Nanobody variants against a Propionibacteriaceae toxin

The target, a toxin from Propionibacteriaceae: MAIEFTESAGKHGFALTDALRAMSDPEIYVPRFDAARVQGRPDTAAWIGRSRSGTRIEVFGFLVPPRTVVVFHCMEARPKALRRIEEQS

The starting nanobody, numbered sequentially: QVQLQESGGGLVQAGGSLRLSCAASGYTSSIFFMGWYRQAPGKEREFVAAIWSFGYTYYADSVKGRFTISRDNAKNTVYLQMNSLKPEDTAVYYCAADTLRNVYFIDYWGQGTQVTVSS

Predicted starting complex, target first:
Amino acid sequence: MAIEFTESAGKHGFALTDALRAMSDPEIYVPRFDAARVQGRPDTAAWIGRSRSGTRIEVFGFLVPPRTVVVFHCMEARPKALRRIEEQS
Amino acid sequence: QVQLQESGGGLVQAGGSLRLSCAASGYTSSIFFMGWYRQAPGKEREFVAAIWSFGYTYYADSVKGRFTISRDNAKNTVYLQMNSLKPEDTAVYYCAADTLRNVYFIDYWGQGTQVTVSS
Repeated sequence: MAIEFTESAGKHGFALTDALRAMSDPEIYVPRFDAARVQGRPDTAAWIGRSRSGTRIEVFGFLVPPRTVVVFHCMEARPKALRRIEEQS
Repeated sequence: QVQLQESGGGLVQAGGSLRLSCAASGYTSSIFFMGWYRQAPGKEREFVAAIWSFGYTYYADSVKGRFTISRDNAKNTVYLQMNSLKPEDTAVYYCAADTLRNVYFIDYWGQGTQVTVSS
């Protein structure tokens, strides 16, 4: 599995390695979190897990076949996002 | 700001071939996705083909086996080779480029190039 990390994913002070930590042992994983809103893009997935420092983070990414995830969002988990993700898990 | 310029459209008979080009210019952050969409009169814009910065390509079912997308990363240019063209391929073809800032829309679009396939 290859992971790409966009500029927008990095804007909240978390690095690719924080996202990797959360994604490797997630508390919650939703592989079809949001259906693709733009024709031709893959669906998005969501992870809730722990950063390297133990912070609970939310990670969103595109699942690009065959084995690439493009992470576009990575920040401390928010209550609204947690509720939305839990409802779909 | 990224500007996209399509070229290579035109009139061709069914069974023929065309090659579209799309050159990107301007300030660019990482462009993860470049692709082609098309819009026929009275229809919604539809996906044709895409190429990701890491080389993965994929196609709409209607063009698989007939169209090939490729990219020259040094020139930030994407190409669409269209073979075995059918009248149903007639449309304005738009280049798209995307930095994946959000899930809602593609960042950049070209002006479009007309492809007309006569029977």

All structures, and every verdict on whether an edit strengthened, weakened or maintained binding, were computed rather than measured.

1. Y56S, in CDR2 of the starting design, was predicted to be tolerated. The binder's Tyr56 had rested against Val64, Pro65 and Pro66 of the target, whereas the smaller serine only grazed them. Giving up that packing at no apparent cost suggested that the aromatic ring was dispensable. The starting design remained the template, the best design so far and the basis for the next mutant.

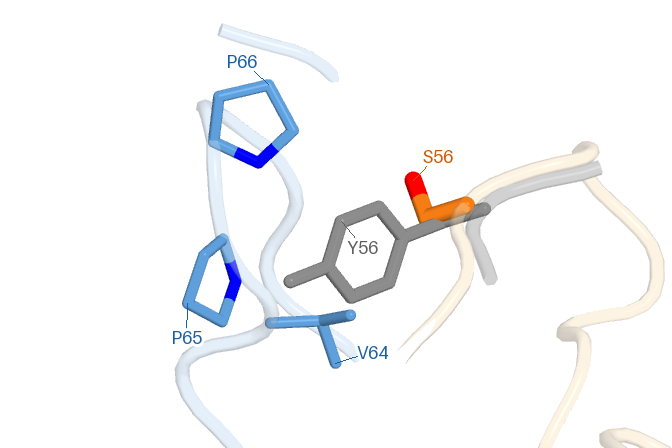
Y56S beside target Val64, Pro65 and Pro66, with the old side chain in gray, the new one in orange and target residues in blue. Here and below, any dashes link polar atoms that lie close in one sampled model; the text counts only contacts that most of the models share.

2. Y104L, in CDR3, had a neutral predicted effect. Leucine lay against the target's Arg37, as tyrosine had. An arginine offers a stretch of hydrocarbon as well as a charge, so either an aromatic or an aliphatic partner could plausibly cover it. The edit was not carried forward.

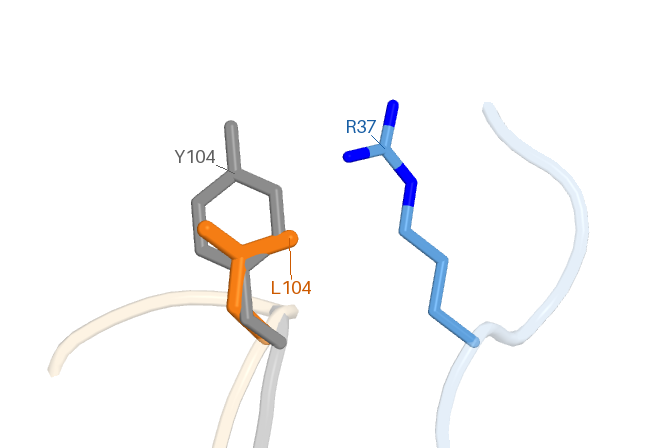
Y104L beside target Arg37.

3. F33Y in CDR1 and Y56V in CDR2 were together predicted to be advantageous. The binder's Phe33 had only brushed target Gly40, but Tyr33 hydrogen-bonded to that residue's backbone and packed against both it and target Arg41. The binder's Val56 kept contact with target Val64 while letting go of Pro65 and Pro66. The added hydroxyl at position 33 offered a plausible reason for the gain, although neither edit was tested alone. This mutant became the template.

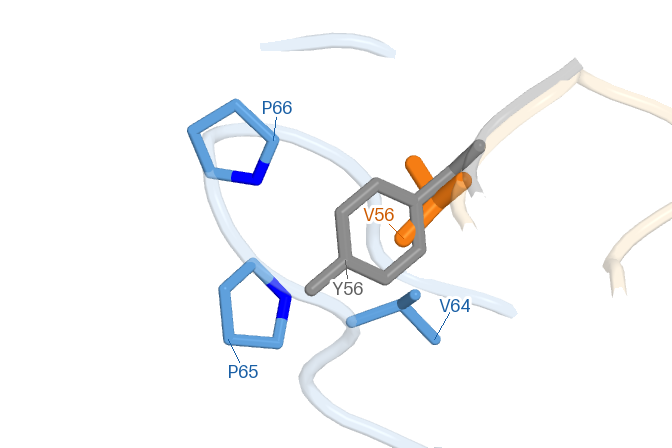
Y56V with target Val64, Pro65 and Pro66.

4. T28N, in CDR1, was predicted to be tolerated. The binder's Thr28 had made only glancing contact with target Glu7, and asparagine found no consistent partner. The position appeared too peripheral for this exchange of small polar residues to matter, and the template kept threonine.

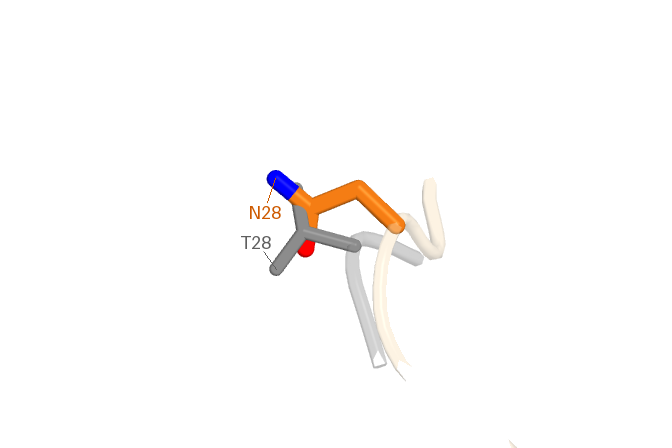
T28N, with no target residue near enough to be drawn.

5. For Y58N, in CDR2, the predicted effect was positive. In the starting design the binder's Tyr58 had hydrogen-bonded to the backbone of target Gly40, but in the template it merely skimmed Gly40, Val64 and Pro65. Asparagine retained just a light touch on Gly40, so the contacts did not explain the improvement. Asn58 joined Tyr33 and Val56 in the new template.

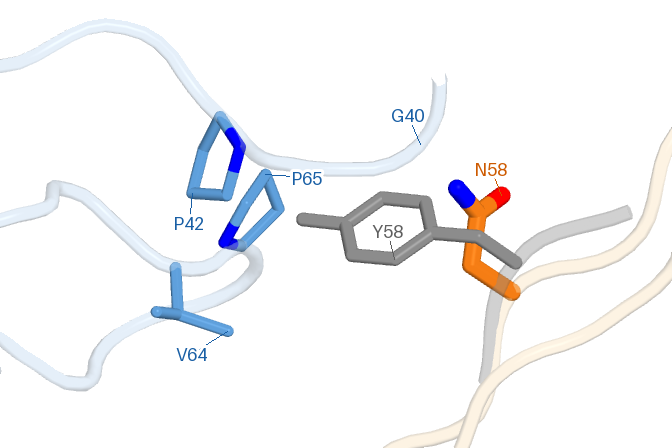
Y58N with target Gly40, Pro42, Val64 and Pro65.

6. W52E, in CDR2, was predicted to be severely damaging. The binder's Trp52 had covered a nonpolar patch formed by target Pro42, Val64 and Val70. The mutant could not be placed reliably on the target, leaving its contacts unknown. A short, charged glutamate would probably cover less of this patch and be costly to remove from water. The template was unchanged.

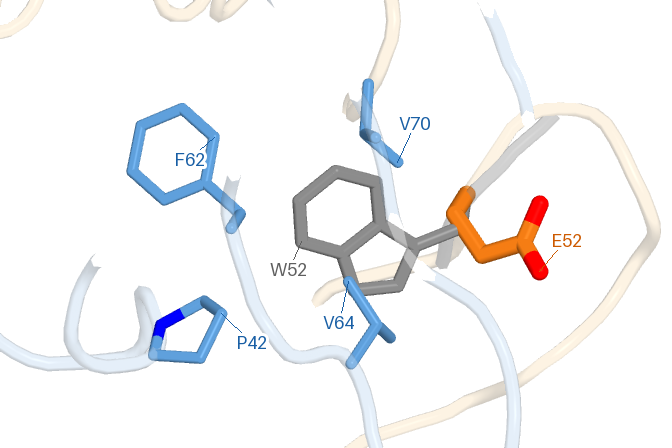
W52E laid onto the template's pose, with target Pro42, Phe62, Val64 and Val70.

7. F54Y, also in CDR2, had a strongly negative predicted effect. The binder's Phe54 had nestled among target Glu4, Val64, Thr68 and Val70, all in strands. No dependable binding arrangement emerged for the mutant. Since tyrosine adds only a hydroxyl, the result suggested that this site had little room for extra length or polarity at the ring's tip. Phe54 was retained.

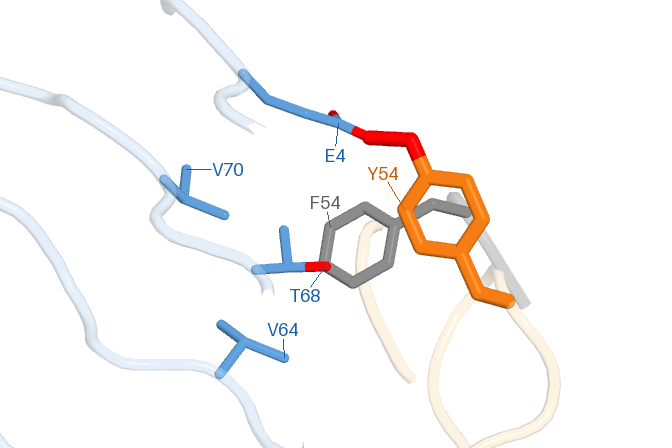
F54Y among target Glu4, Val64, Thr68 and Val70.

8. The pairing of S29T in CDR1 with F54H in CDR2 was predicted to be highly damaging. In the template, Ser29 hydrogen-bonded to target Glu7, a helix residue, while Phe54 lay on the target's strands. The mutant's placement was too uncertain to show what became of either interaction. Threonine kept a hydroxyl, whereas histidine brought a smaller, more polar ring, but this mutant alone could not separate their effects. Neither edit was kept.

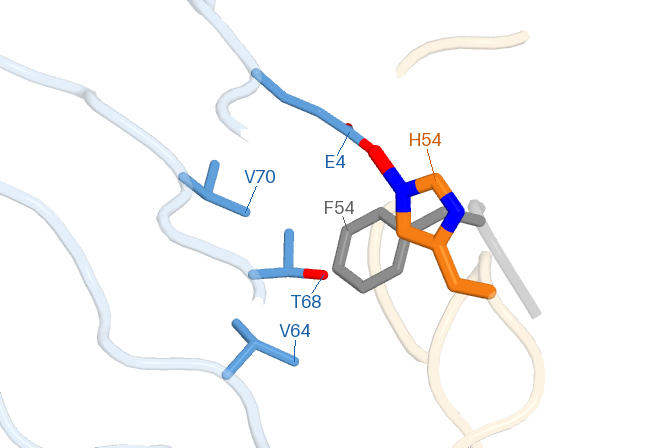
F54H among target Glu4, Val64, Thr68 and Val70.

9. F32H in CDR1 with W52L in CDR2 had a negative predicted effect. The binder's Phe32 had leaned on target Glu4 and Thr6; histidine hydrogen-bonded to Glu4 and packed against Glu4 and Val70. The binder's Leu52 held on to target Pro42 and Val64 but did not reach Val70. Elsewhere, framework Phe47 lost its backbone hydrogen bond to target Gln39, and the binder's Phe54 came away from target Glu4 and Val64. The smaller side chains may have altered how the nanobody sat, though neither could be blamed individually. The template stood.

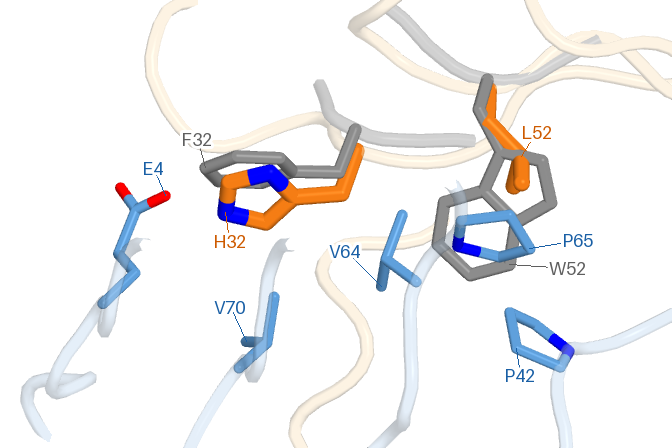
W52L and F32H with target Glu4, Pro42, Val64, Pro65 and Val70, the template laid onto the mutant's pose.

10. L100P, in CDR3, was predicted to be very damaging. The binder's Leu100 had made hydrophobic contact with target Phe62 and Val70, and the mutant yielded no trustworthy complex. Proline has less reach than leucine, restricts the backbone and lacks an amide hydrogen, so it may have both removed packing and distorted the loop. Leucine stayed in the template.

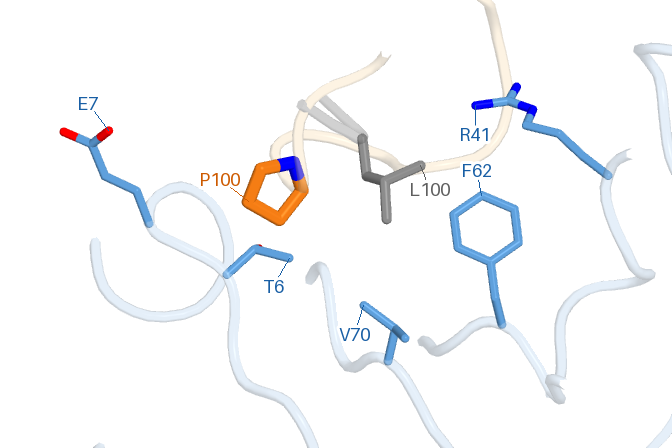
L100P laid onto the template's pose, with target Thr6, Glu7, Arg41, Phe62 and Val70.

11. For F54Y in CDR2 combined with Y104T in CDR3, the predicted effect was strongly negative. The binder's Tyr54 hydrogen-bonded to target Glu4 and still lay against Glu4 and Thr68, but lacked phenylalanine's contacts with Val64 and Val70. Its Thr104 gave up the packing on target Arg37 and only brushed Val38 and Arg41. The binder's Trp52 also lost target Val70, while its Val56 picked up target Pro65 and Pro66. F54Y alone had been enough for a large loss, and the new hydrogen bond seemed a poor trade for covering the valines. Both edits were dropped.

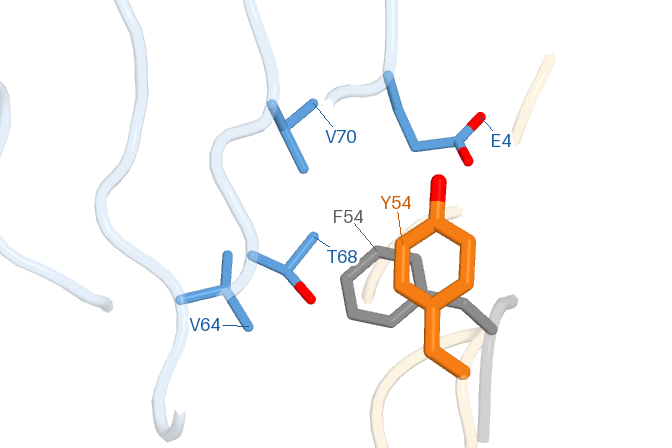
F54Y with target Glu4, Val64, Thr68 and Val70.

12. F54H on its own was predicted to be severely damaging. Histidine left the strand site that phenylalanine had occupied, hydrogen-bonding to the backbone of target Pro65 and resting against Pro65 and Pro66 in the adjoining loop. The binder's Phe32 lost target Thr6, its Trp52 lost target Val70, and its Phe47 lost the backbone hydrogen bond to target Gln39. These scattered losses suggested that Phe54 helped seat the whole nanobody. The edit, which could also account for the outcome of mutant 8, was not adopted.

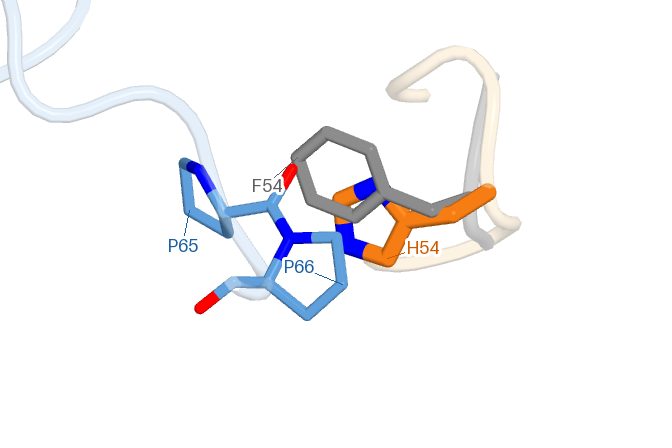
F54H near target Pro65 and Pro66, the template laid onto the mutant's pose.

13. D98L, in CDR3, had a large negative predicted effect. The binder's Asp98 had formed a salt bridge with target Arg41, and the mutant had no credible position on the target. Leucine is branched like aspartate but uncharged, so the likeliest cause was the loss of the arginine's negative partner. The template kept Asp98.

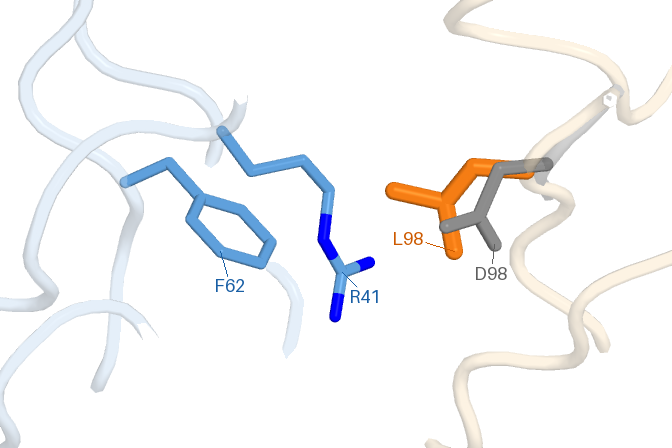
D98L laid onto the template's pose, with target Arg41 and Phe62.

14. F32A, in CDR1, was predicted to be damaging. Phenylalanine had lain across target Glu4 and Thr6, whereas alanine made no lasting contact. In CDR3, Leu100 also lost target Val70 and Val103 lost target Phe62. The ring therefore seemed both to cover the target's strand and to support packing by the neighboring binder loop. The edit was set aside.

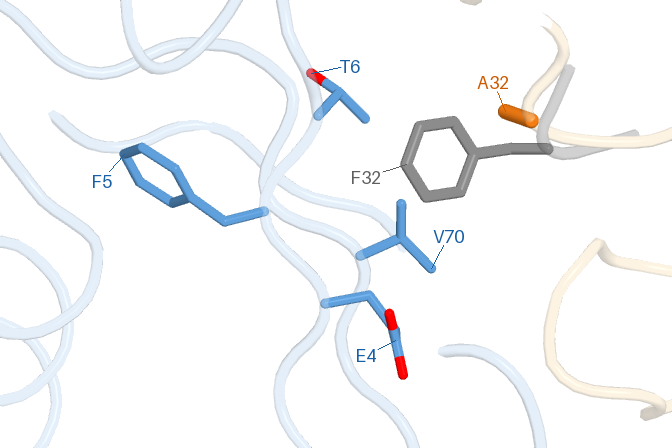
F32A with target Glu4, Phe5, Thr6 and Val70.

15. With F54S, in CDR2, the predicted effect was strongly negative. Serine hydrogen-bonded to the backbone of target Pro65 and replaced none of the ring's packing. As with histidine, the binder's Phe32 and Trp52 lost target Thr6 and Val70, respectively, and its Phe47 lost the bond to target Gln39. New contacts from framework Tyr37 to target Val38, and from the binder's Val56 to target Pro65 and Pro66, did not compensate. Every replacement for Phe54 had added polarity, consistent with a need for a nonpolar side chain there. The template was retained.

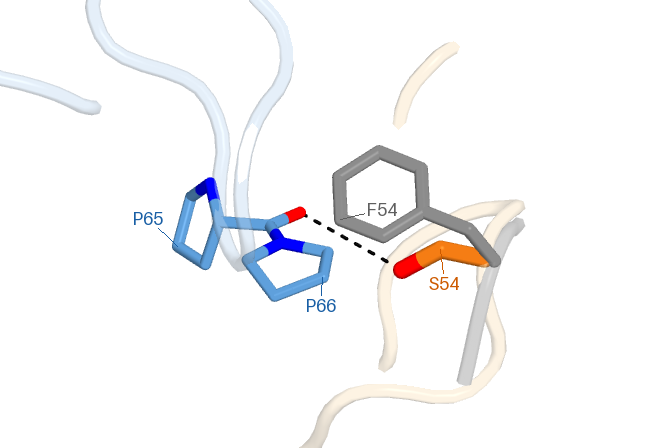
F54S near target Pro65 and Pro66, the template laid onto the mutant's pose.

16. T28I in CDR1 together with L100P in CDR3 was predicted to be highly damaging. The template's Thr28 had no stable contact with the target, while its Leu100 sat against target Phe62 and Val70. The modelled complex was too uncertain to interpret. Proline alone had already caused a large loss, making it the probable cause here, and isoleucine offered no evident rescue. Neither edit went forward.

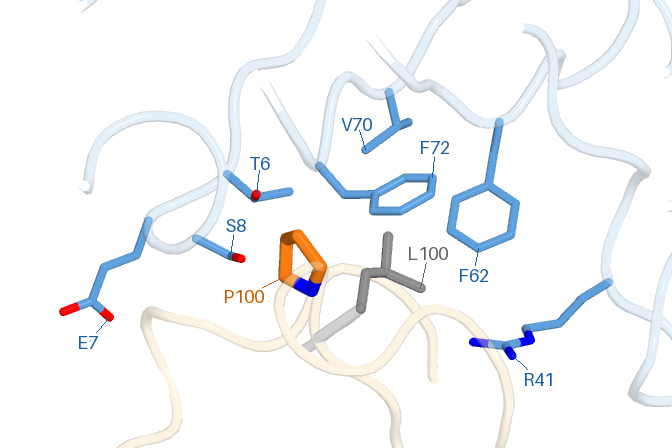
L100P laid onto the template's pose, with target residues including Thr6, Arg41, Phe62, Val70 and Phe72.

17. V56S, in CDR2, was predicted to be strongly advantageous. Valine had packed against target Val64, whereas serine hydrogen-bonded to the backbone of target Pro65, whose carbonyl suits a small hydroxyl donor. The binder's Asp98 gained packing against target Arg41, although its Asn102 lost a backbone hydrogen bond to that arginine, its Trp52 lost target Pro42 and its Leu100 lost target Val70. Serine at this position had been neutral in mutant 1, where it made no such bond. Its benefit may therefore have depended on Tyr33, Asn58 or both, though the comparison there was with tyrosine rather than valine. This mutant became the template.

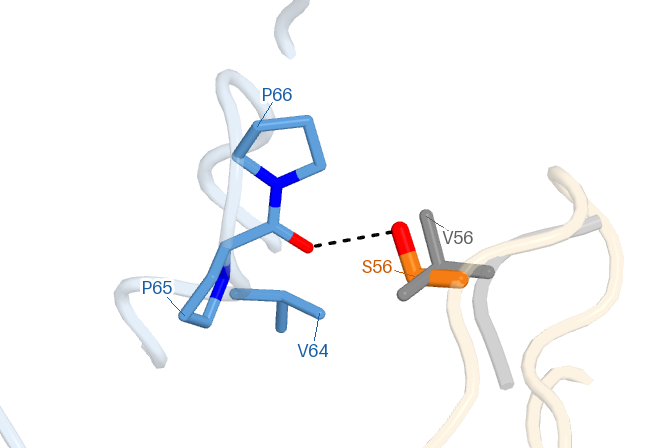
V56S with target Val64, Pro65 and Pro66.

The best design overall carried F33Y, Y56S and Y58N relative to the start. It was predicted to bind far better than the starting nanobody, and its interface was modelled with confidence.

Its sequence: QVQLQESGGGLVQAGGSLRLSCAASGYTSSIFYMGWYRQAPGKEREFVAAIWSFGSTNYADSVKGRFTISRDNAKNTVYLQMNSLKPEDTAVYYCAADTLRNVYFIDYWGQGTQVTVSS

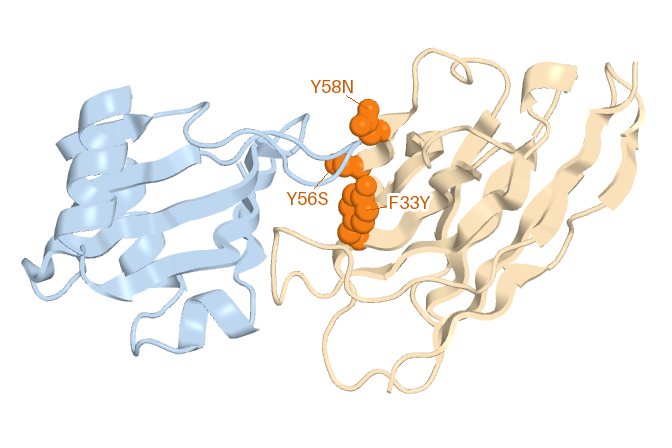
The whole final complex, with the target in pale blue, the binder in pale orange and side chains that differ from the start as orange spheres.

The predictions favored a binder that covered the target's strands around Phe62, Val64 and Val70 with hydrophobic side chains. The binder's Trp52, Phe54 and Leu100 did this, with its Phe32 alongside on target Thr6. On the target loop from Arg37 to Arg41, they favored an acidic side chain at binder position 98 to pair with Arg41. The binder's Tyr33 lay against the same arginine, and framework Tyr37 and Phe47, which were never varied, hydrogen-bonded to target Gln39.

Small polar residues were favored in combination at binder positions 56 and 58, where serine and asparagine ended up bonded to the backbones of target Pro65 and Gly40, respectively. There was some latitude at binder position 28, which accepted asparagine, and at 104, which accepted leucine. The predictions argued against a negative charge at binder position 52, added polarity at 54 (even a single hydroxyl), loss of the charge at 98, proline at 100 and trimming the ring at 32 to alanine. New hydrogen bonds did not make up for dislodging the binder's aromatic side chains from the target's strands.